Substitutions in a nanobody against a Nocardia ANTAR domain protein

The target is an ANTAR domain-containing protein from Nocardia, and the sequence used may be just one domain of it. The site combines a helical surface, bearing both hydrophobic and charged side chains, with nearby loops that include the C-terminal tail.

Target sequence: MQKKAAVDEAVVAAARETIEQAKGVVMLVYSVDAEQAFTILRAASQDTNVKVREIATSVVAELPDLCITPDLESVREALEDLLFGTRADTPRK

Starting nanobody (VHH, 124 residues): QVQLVESGGGLVQAGGSLKVSCAASGRTLSPGTMAWFRQAPGKEREFVSGIARDGSTAYADSVKGRFTISRDNTKNTVSLQMDSLKPEDTAVYYCAAWNLRTFLSTNEENYFYWGQGTQVTVSS

This is the structural model for those sequences.
Amino acid sequence: MQKKAAVDEAVVAAARETIEQAKGVVMLVYSVDAEQAFTILRAASQDTNVKVREIATSVVAELPDLCITPDLESVREALEDLLFGTRADTPRK
Amino acid sequence: QVQLVESGGGLVQAGGSLKVSCAASGRTLSPGTMAWFRQAPGKEREFVSGIARDGSTAYADSVKGRFTISRDNTKNTVSLQMDSLKPEDTAVYYCAAWNLRTFLSTNEENYFYWGQGTQVTVSS
């Protein structure tokens, strides 16, 4: 019981850390504050039906590749494709 | 931050036309996706039209073919040309924006910046 509780706490803490890292990326890329950054991550989660933790993991994992593009507009396009996919031809919730 | 100010509302007869505009101001770069929402008396606010930075557009089914959204990046303005107006188009029209470049959300809760609204009244 004690070992299981400690493992569960570590998993939750790791997930929170990853989400905070992803929020930092989103804050920089979109020029938004932390609350707005989480709104973007939540919107991506709802649109794709993927958990926020998993989206955040993808953002952090792909961050080095995002940073090799030469301008902010290209970085925003790449991140938006990662979060939502490549099409925006239909209104989404 | 970004301030949005709507203009161009008014009274028009059914079948007529009206253009509402939204000016974005502030010291930051232009807003990303911009959208129009409207709220009729006693109803919930609803998505009308949106335009992304790449020029892609979306429209609610109730306004397709009658309304045209456009943006002028030189003036940081978005306009909604409303033709063939009907009494049911009577509402306060709100301009909204957030920082995403291509995602056109119909969910008002996603938008970060809002204007105060402009009244459009279509008489029979």

All structures and binding outcomes here came from prediction, and none was measured in the lab. Residues are numbered sequentially along each chain, not by an antibody scheme.

The starting nanobody engaged the site mainly through CDR3, which touched target helix residues such as Y30, I40, E80 and F84 and tail residues P91 to K93. Each candidate was built on the running best and compared with it.

Candidate 1. N99V/F103L/F112R changed three CDR3 residues. Binder N99 had packed on target Y30 and V32 and hydrogen-bonded to the Y30 backbone. Binder F103 had rested on target D47, F84 and R92, and binder F112 on target V32, Q36, T39 and I40. The candidate ranked far worse and was dropped. No reliable pose emerged, so its contacts were unknown. Losing two aromatic rings, one to a charged side chain, may have removed too much packing.

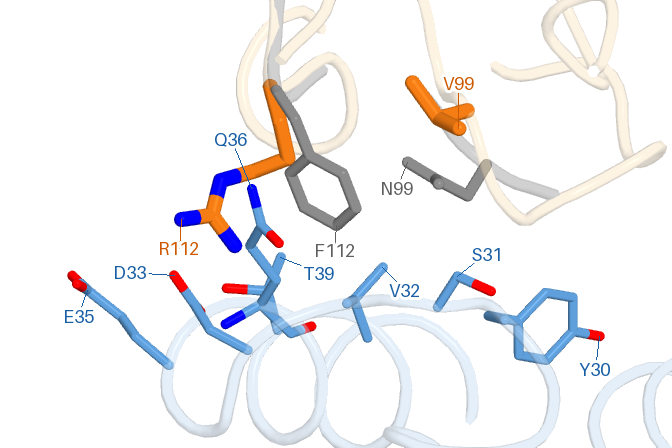
F112R and N99V, laid onto the earlier pose near target Y30, V32, Q36 and T39, with old side chains gray, new ones orange and target residues blue. The close-ups each come from a single predicted structure, whose polar contacts are dashed; a bond that most other predictions lack is treated as absent in the text.

Candidate 2. L100F/T106Y/N107Q also lay in CDR3. Binder L100 had sat among target Y30, I40, E80 and F84. Binder T106 had touched target P91 and hydrogen-bonded to the R92 backbone, while binder N107 had leaned on target K93. Predicted affinity fell sharply, and the start remained the running best. The complex could not be modelled with confidence. A rigid ring may have crowded the space around position 100, although the other substitutions could also have been responsible.

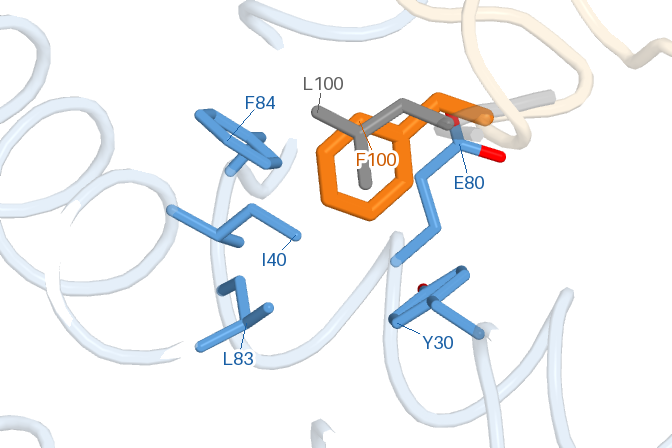
L100F among target Y30, I40, E80, L83 and F84.

Candidate 3. R53Y/N99T/L100K replaced CDR2 residue R53, which had only grazed target E73, along with the two CDR3 residues packed against target Y30. It scored far below the running best and was set aside. Its pose was uncertain. Lysine at 100 was a plausible cause, since burying a charge among target Y30, I40 and F84 would be costly even with E80 nearby.

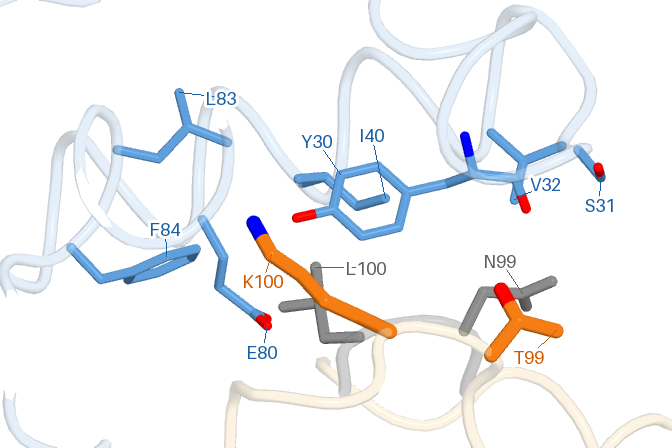
L100K and N99T, laid onto the earlier pose beside target Y30, V32, I40, E80 and F84.

Candidate 4. L29F/S105D/N110R altered the rim of the interface. Binder L29 in CDR1 had brushed target R76. In CDR3, S105 had lightly touched target R92 and K93, and N110 had done the same with target T39, A43 and K93. The combination was computed to be unfavorable and was not kept. It gave no dependable pose, and the faint original contacts did not explain the loss.

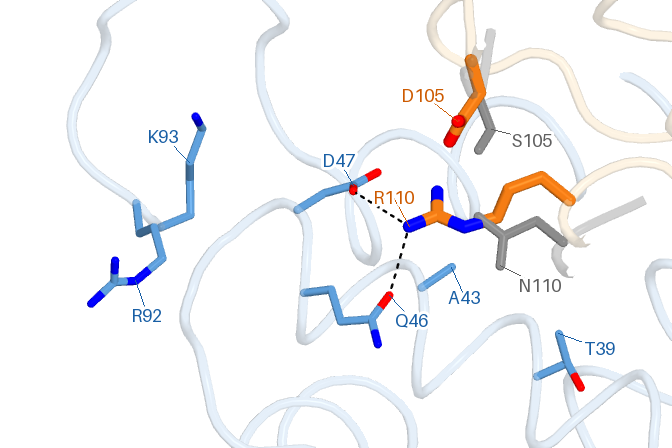
N110R and S105D near target T39, A43, Q46, D47, R92 and K93.

Candidate 5. N99G/F112M/Y113R removed the CDR3 asparagine beside target Y30, the ring lying on target V32, Q36, T39 and I40, and a tyrosine that had just reached target Q36. It came out far behind in the prediction, leaving the start in place. The binding mode was unresolved. Glycine may have loosened the loop, and methionine may have been a poor stand-in for a flat ring.

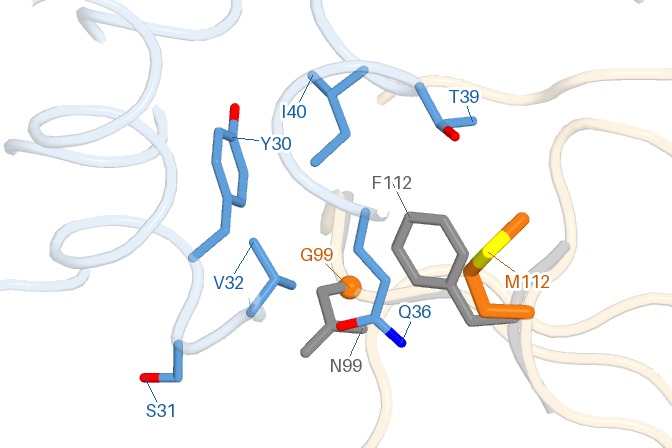
F112M and N99G, laid onto the earlier pose near target Y30, V32, Q36, T39 and I40.

Candidate 6. F103Y/L104I/N107R changed the CDR3 stretch facing the target's tail. Binder F103 had packed on target D47, F84 and R92, binder L104 had shared a backbone hydrogen bond with target R92, and binder N107 had touched target K93. Predicted affinity rose, and all three substitutions were carried forward. The pose shifted. Binder Y103 still packed on target D47 and F84, and now hydrogen-bonded to D47 and, through its backbone, to target E80. Binder R107 packed on and hydrogen-bonded to target Q46. Binder I104 had no stable contact, and binder A58 and T106 lost contacts with the tail. The new polar bonds seemed to outweigh the looser hold there.

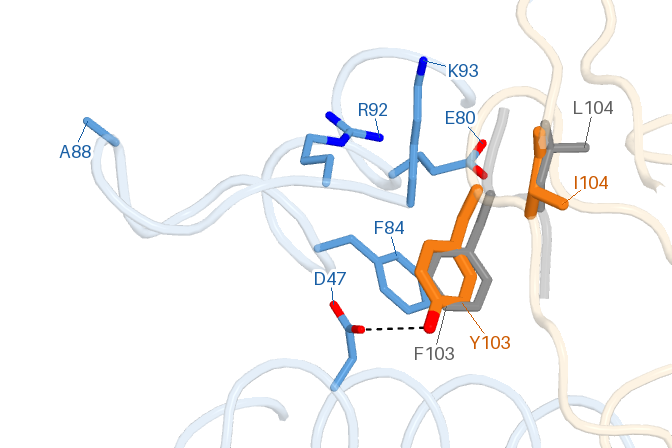
F103Y and L104I with target D47, E80, F84 and R92.

Candidate 7. T102S/F112V shortened two CDR3 side chains. Binder T102 had hydrogen-bonded to target E80 and R92, with a further backbone bond to E80, and binder F112 had covered target V32, Q36, T39 and I40. The pair ranked far worse than candidate 6 and was discarded. No trustworthy pose was obtained. Serine retains a hydroxyl, so the lost ring was the likelier cause, though threonine's methyl group could also have mattered.

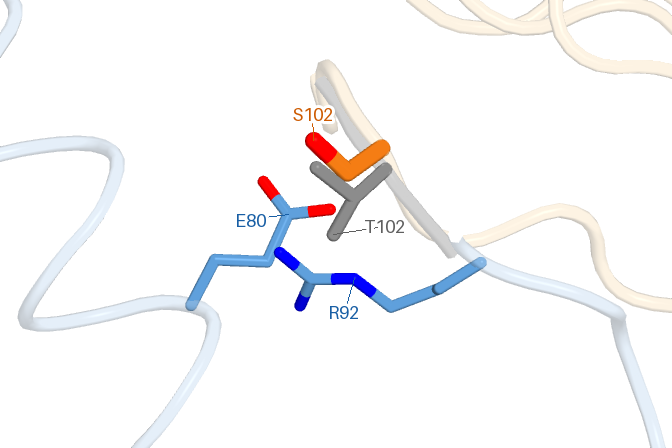
T102S beside target E80 and R92.

Candidate 8. T102Y/Y103D/R107E replaced the CDR3 residues whose side chains had hydrogen-bonded to target E80 and R92, to D47, and to Q46, respectively. It scored far below the running best and went no further. The prediction did not settle on a pose. Two new carboxylates near acidic target D47 and E80 may have been repelled, and the ring on target F84 was gone as well.

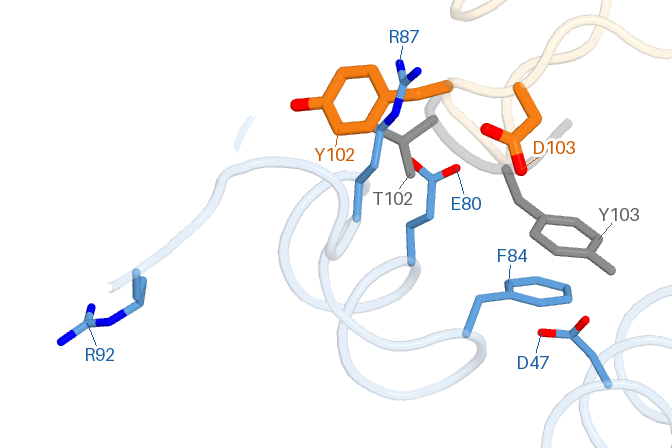
T102Y and Y103D near target D47, E80, F84, R87 and R92.

Candidate 9. N99P/L100V changed the CDR3 asparagine that had packed on target Y30 and V32 and bonded to the Y30 backbone, plus the leucine among target Y30, I40, E80 and F84. The pair was computed to be favorable and became the running best. Binder P99 kept only the packing on target Y30, while binder V100 retained all the leucine's partners. Binder T102 gained packing on target E80, and binder Y103 lost its backbone bond to it. The asparagine's hydrogen bond was therefore dispensable in this setting. Proline and a beta-branched neighbor may have stiffened the loop in a suitable shape.

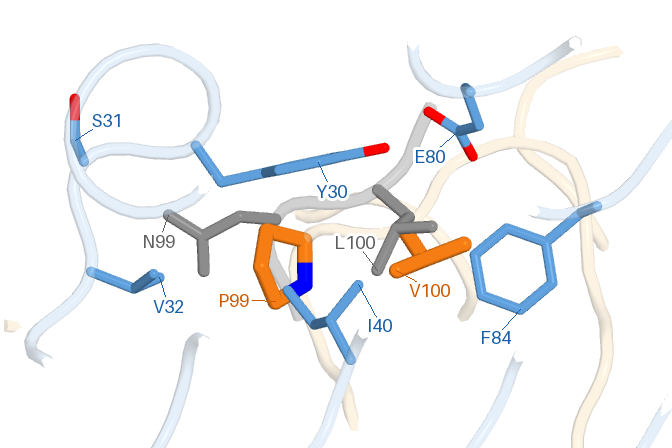
L100V and N99P beside target Y30, V32, I40, E80 and F84.

Candidate 10. P31I/S56Y/Y59R changed one CDR1 and two CDR2 residues, none of which had been in consistent contact with the target. It came out ahead in the prediction, and all three substitutions were retained. Binder Y56 packed on target R87, which also formed a salt bridge with binder D54 and a hydrogen bond with the binder T102 backbone. Binder I31 and R59 made no lasting contact. The tyrosine may have helped hold the flexible arginine where its other partners could reach it.

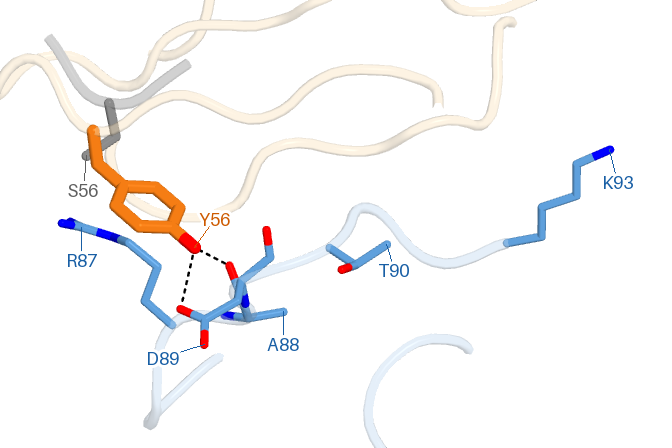
S56Y near target R87, A88, D89 and T90.

Candidate 11. Y56S/R101K/N110Y reversed the CDR2 substitution at target R87 and altered two CDR3 residues. Binder R101 had formed a salt bridge with target E73, packed on target R76 despite their like charges, and bonded through its backbone to target E80. Binder N110 had skimmed target T39, A43 and Q46. Predicted affinity fell, so candidate 10 stood. Binder K101 kept the salt bridge and backbone bond but stayed near target R76 without packing on it. Binder S56 only brushed target A88 and D89, and binder T102 lost its bond to target R87. Binder Y110 packed on target A43 and bonded to Q46, but this and other gains apparently did not compensate. Arginine's flat end group can stack on another arginine, which lysine cannot match.

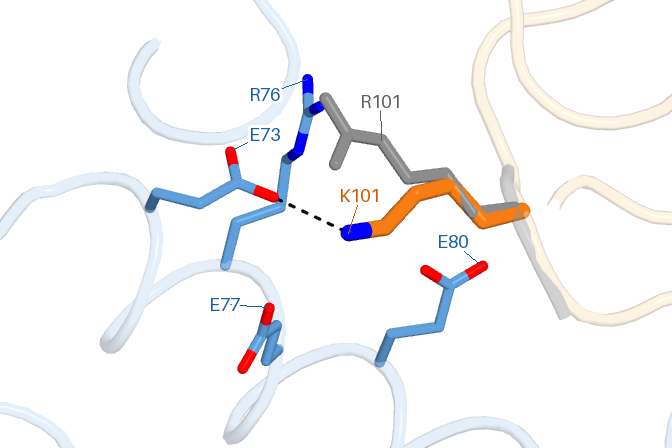
R101K with target E73, R76, E77 and E80.

Candidate 12. R59Q/F112K paired a CDR2 position that had made no contact with the CDR3 ring on target Q36, T39 and I40. It ranked far worse and was not kept. Binder Q59 remained out of contact, and binder K112 packed only on target Q36. New packing by binder P99 and Y103 did not rescue the prediction. This pointed to the lost coverage of target T39 and I40, although R59Q was not tested separately.

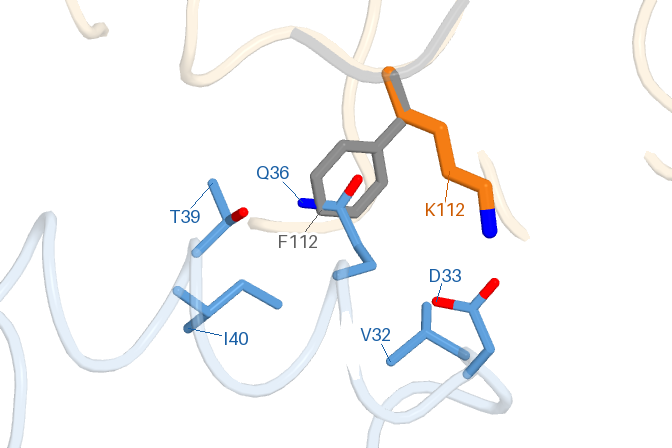
F112K near target V32, Q36, T39 and I40.

Candidate 13. Y103W/I104Q/T106S replaced the CDR3 tyrosine on target D47 and F84 and two nearby residues with no persistent contacts. The set was computed to be strongly unfavorable and was dropped. Binder W103 left both partners and merely grazed target R87, while binder Q104 packed on target F84 instead. Binder S106 made no stable contact, and binder T102 lost its bond to target R87. Tryptophan may have been too large for the tyrosine's place.

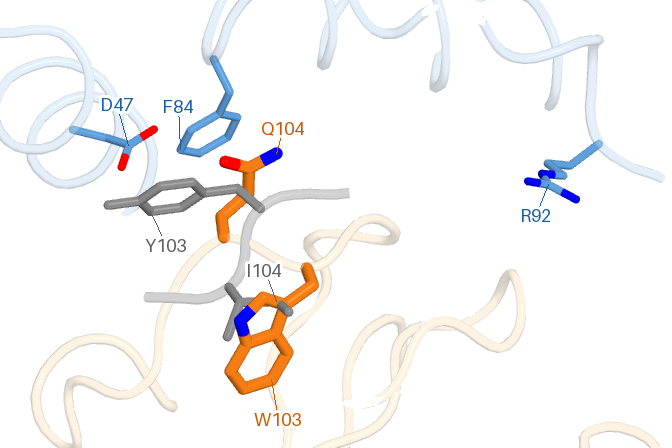
Y103W and I104Q near target D47, F84 and R92.

Candidate 14. Y56H/T106I/F112I changed the CDR2 ring on target R87, a CDR3 threonine without steady contacts, and the CDR3 ring on target Q36, T39 and I40. It scored far below candidate 10, which stayed the running best. Binder H56 still packed on target R87, though binder T102 lost its bond there, and binder I106 gained target P91, R92 and K93. Binder I112 reached only target Q36. As with lysine, T39 and I40 were lost, suggesting that position 112 needed the ring's breadth as well as its hydrophobicity.

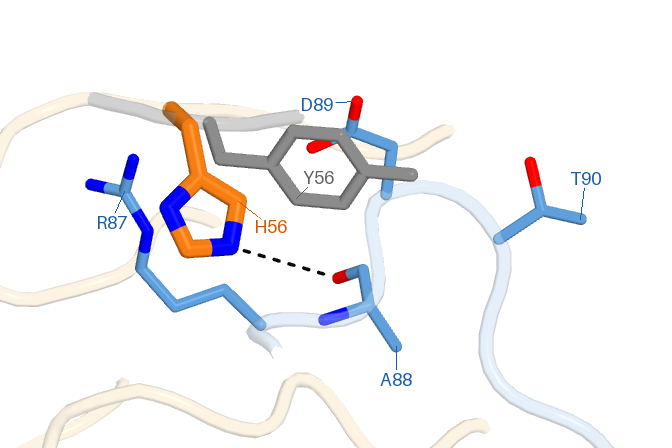
Y56H beside target R87, A88, D89 and T90.

Candidate 15. T102W/T106W/N110Q enlarged three CDR3 residues. Binder T102 had hydrogen-bonded to target E80 through side chain and backbone, and to target R87 through its backbone. Binder T106 had lacked a firm contact, and binder N110 had lightly touched target T39, A43 and Q46. Predicted affinity fell steeply, and none was retained. Binder W102 packed on target E80 and R87 but kept only the backbone bond to E80. Binder W106 packed on target P91 and K93. Binder Q110 packed on target A43 and bonded to Q46, while binder R107 traded its Q46 bond for a salt bridge with target D47. The added bulk probably did not repay the hydrogen bonds lost at 102.

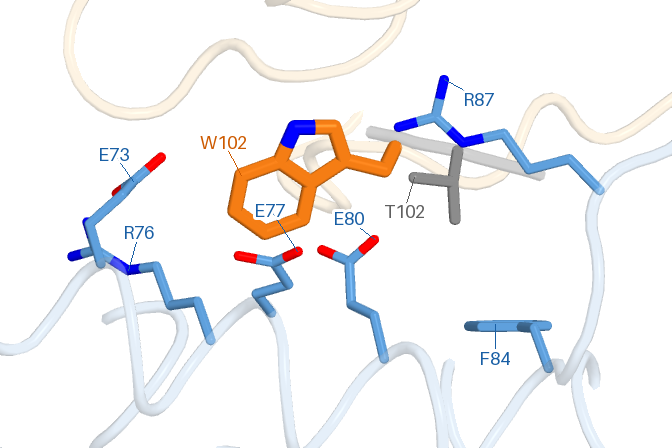
T102W near target R76, E80, F84 and R87.

Candidate 16. L29S/A52K/V100I changed a CDR1 and a CDR2 residue, neither in stable contact, and the CDR3 valine among target Y30, I40, E80 and F84. It ranked better and became the running best. Binder K52 formed a salt bridge with target D89, binder I100 kept the valine's partners, and binder S29 stayed clear of the target. Target R87 left binder D54, Y56 and T102 to pack on and hydrogen-bond with binder Y103. Binder R107 added a salt bridge with target D47. The new charge pairs and a slightly fuller fit at 100 may each have contributed.

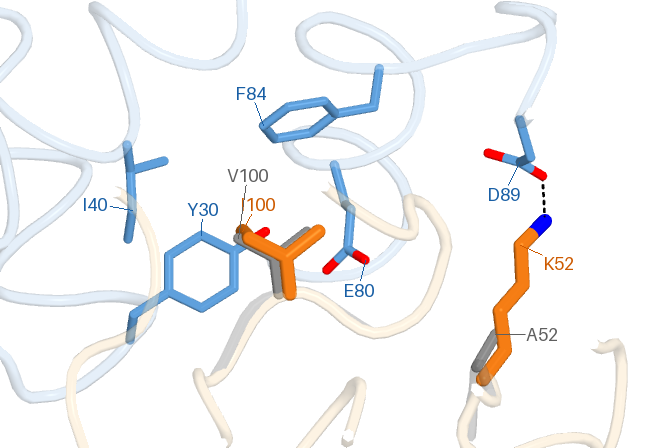
V100I and A52K with target Y30, I40, E80, F84 and D89.

Candidate 16 was the best design overall, with a confidently modelled interface and a predicted affinity far above the start. It carried L29S/P31I/A52K/S56Y/Y59R/N99P/L100I/F103Y/L104I/N107R.

Final sequence: QVQLVESGGGLVQAGGSLKVSCAASGRTSSIGTMAWFRQAPGKEREFVSGIKRDGYTARADSVKGRFTISRDNTKNTVSLQMDSLKPEDTAVYYCAAWPIRTYISTREENYFYWGQGTQVTVSS

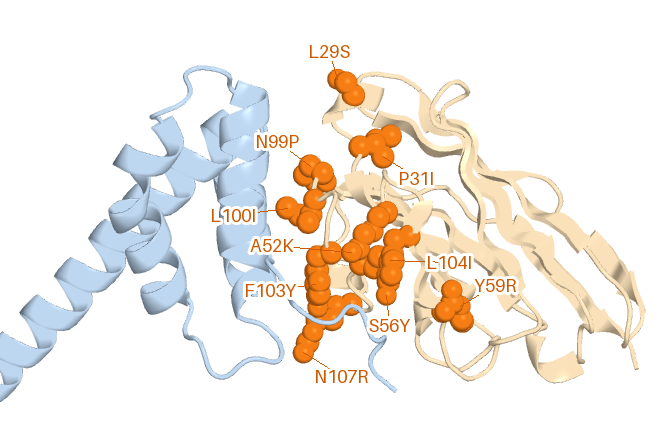
The final complex, with the target pale blue, the binder pale orange and side chains that differ from the start as orange spheres.

Because substitutions always came in groups, the preferences of single positions are inferences. The predictions favored a hydrophobic core in CDR3: a branched aliphatic side chain at binder 100 among target Y30, I40, E80 and F84, with proline beside it at 99, and phenylalanine at 112 across target Q36, T39 and I40. Binder W98, never varied, packed on target A43 and F84. Tyrosine suited 103, offering a ring for target F84 and a hydroxyl for polar neighbors.

Around that core, the predictions favored partners for the target's acidic residues: binder R101 for E73, T102 for E80, R107 for D47 and neighboring Q46, and K52 for D89, on which binder Y56 also packed. Extra contacts with the end of the tail did not by themselves bring a predicted gain. The predictions argued against replacing binder F112 or T102, putting a ring or a charge at 100, using leucine or tryptophan at 103, and placing acidic side chains at 103 and 107.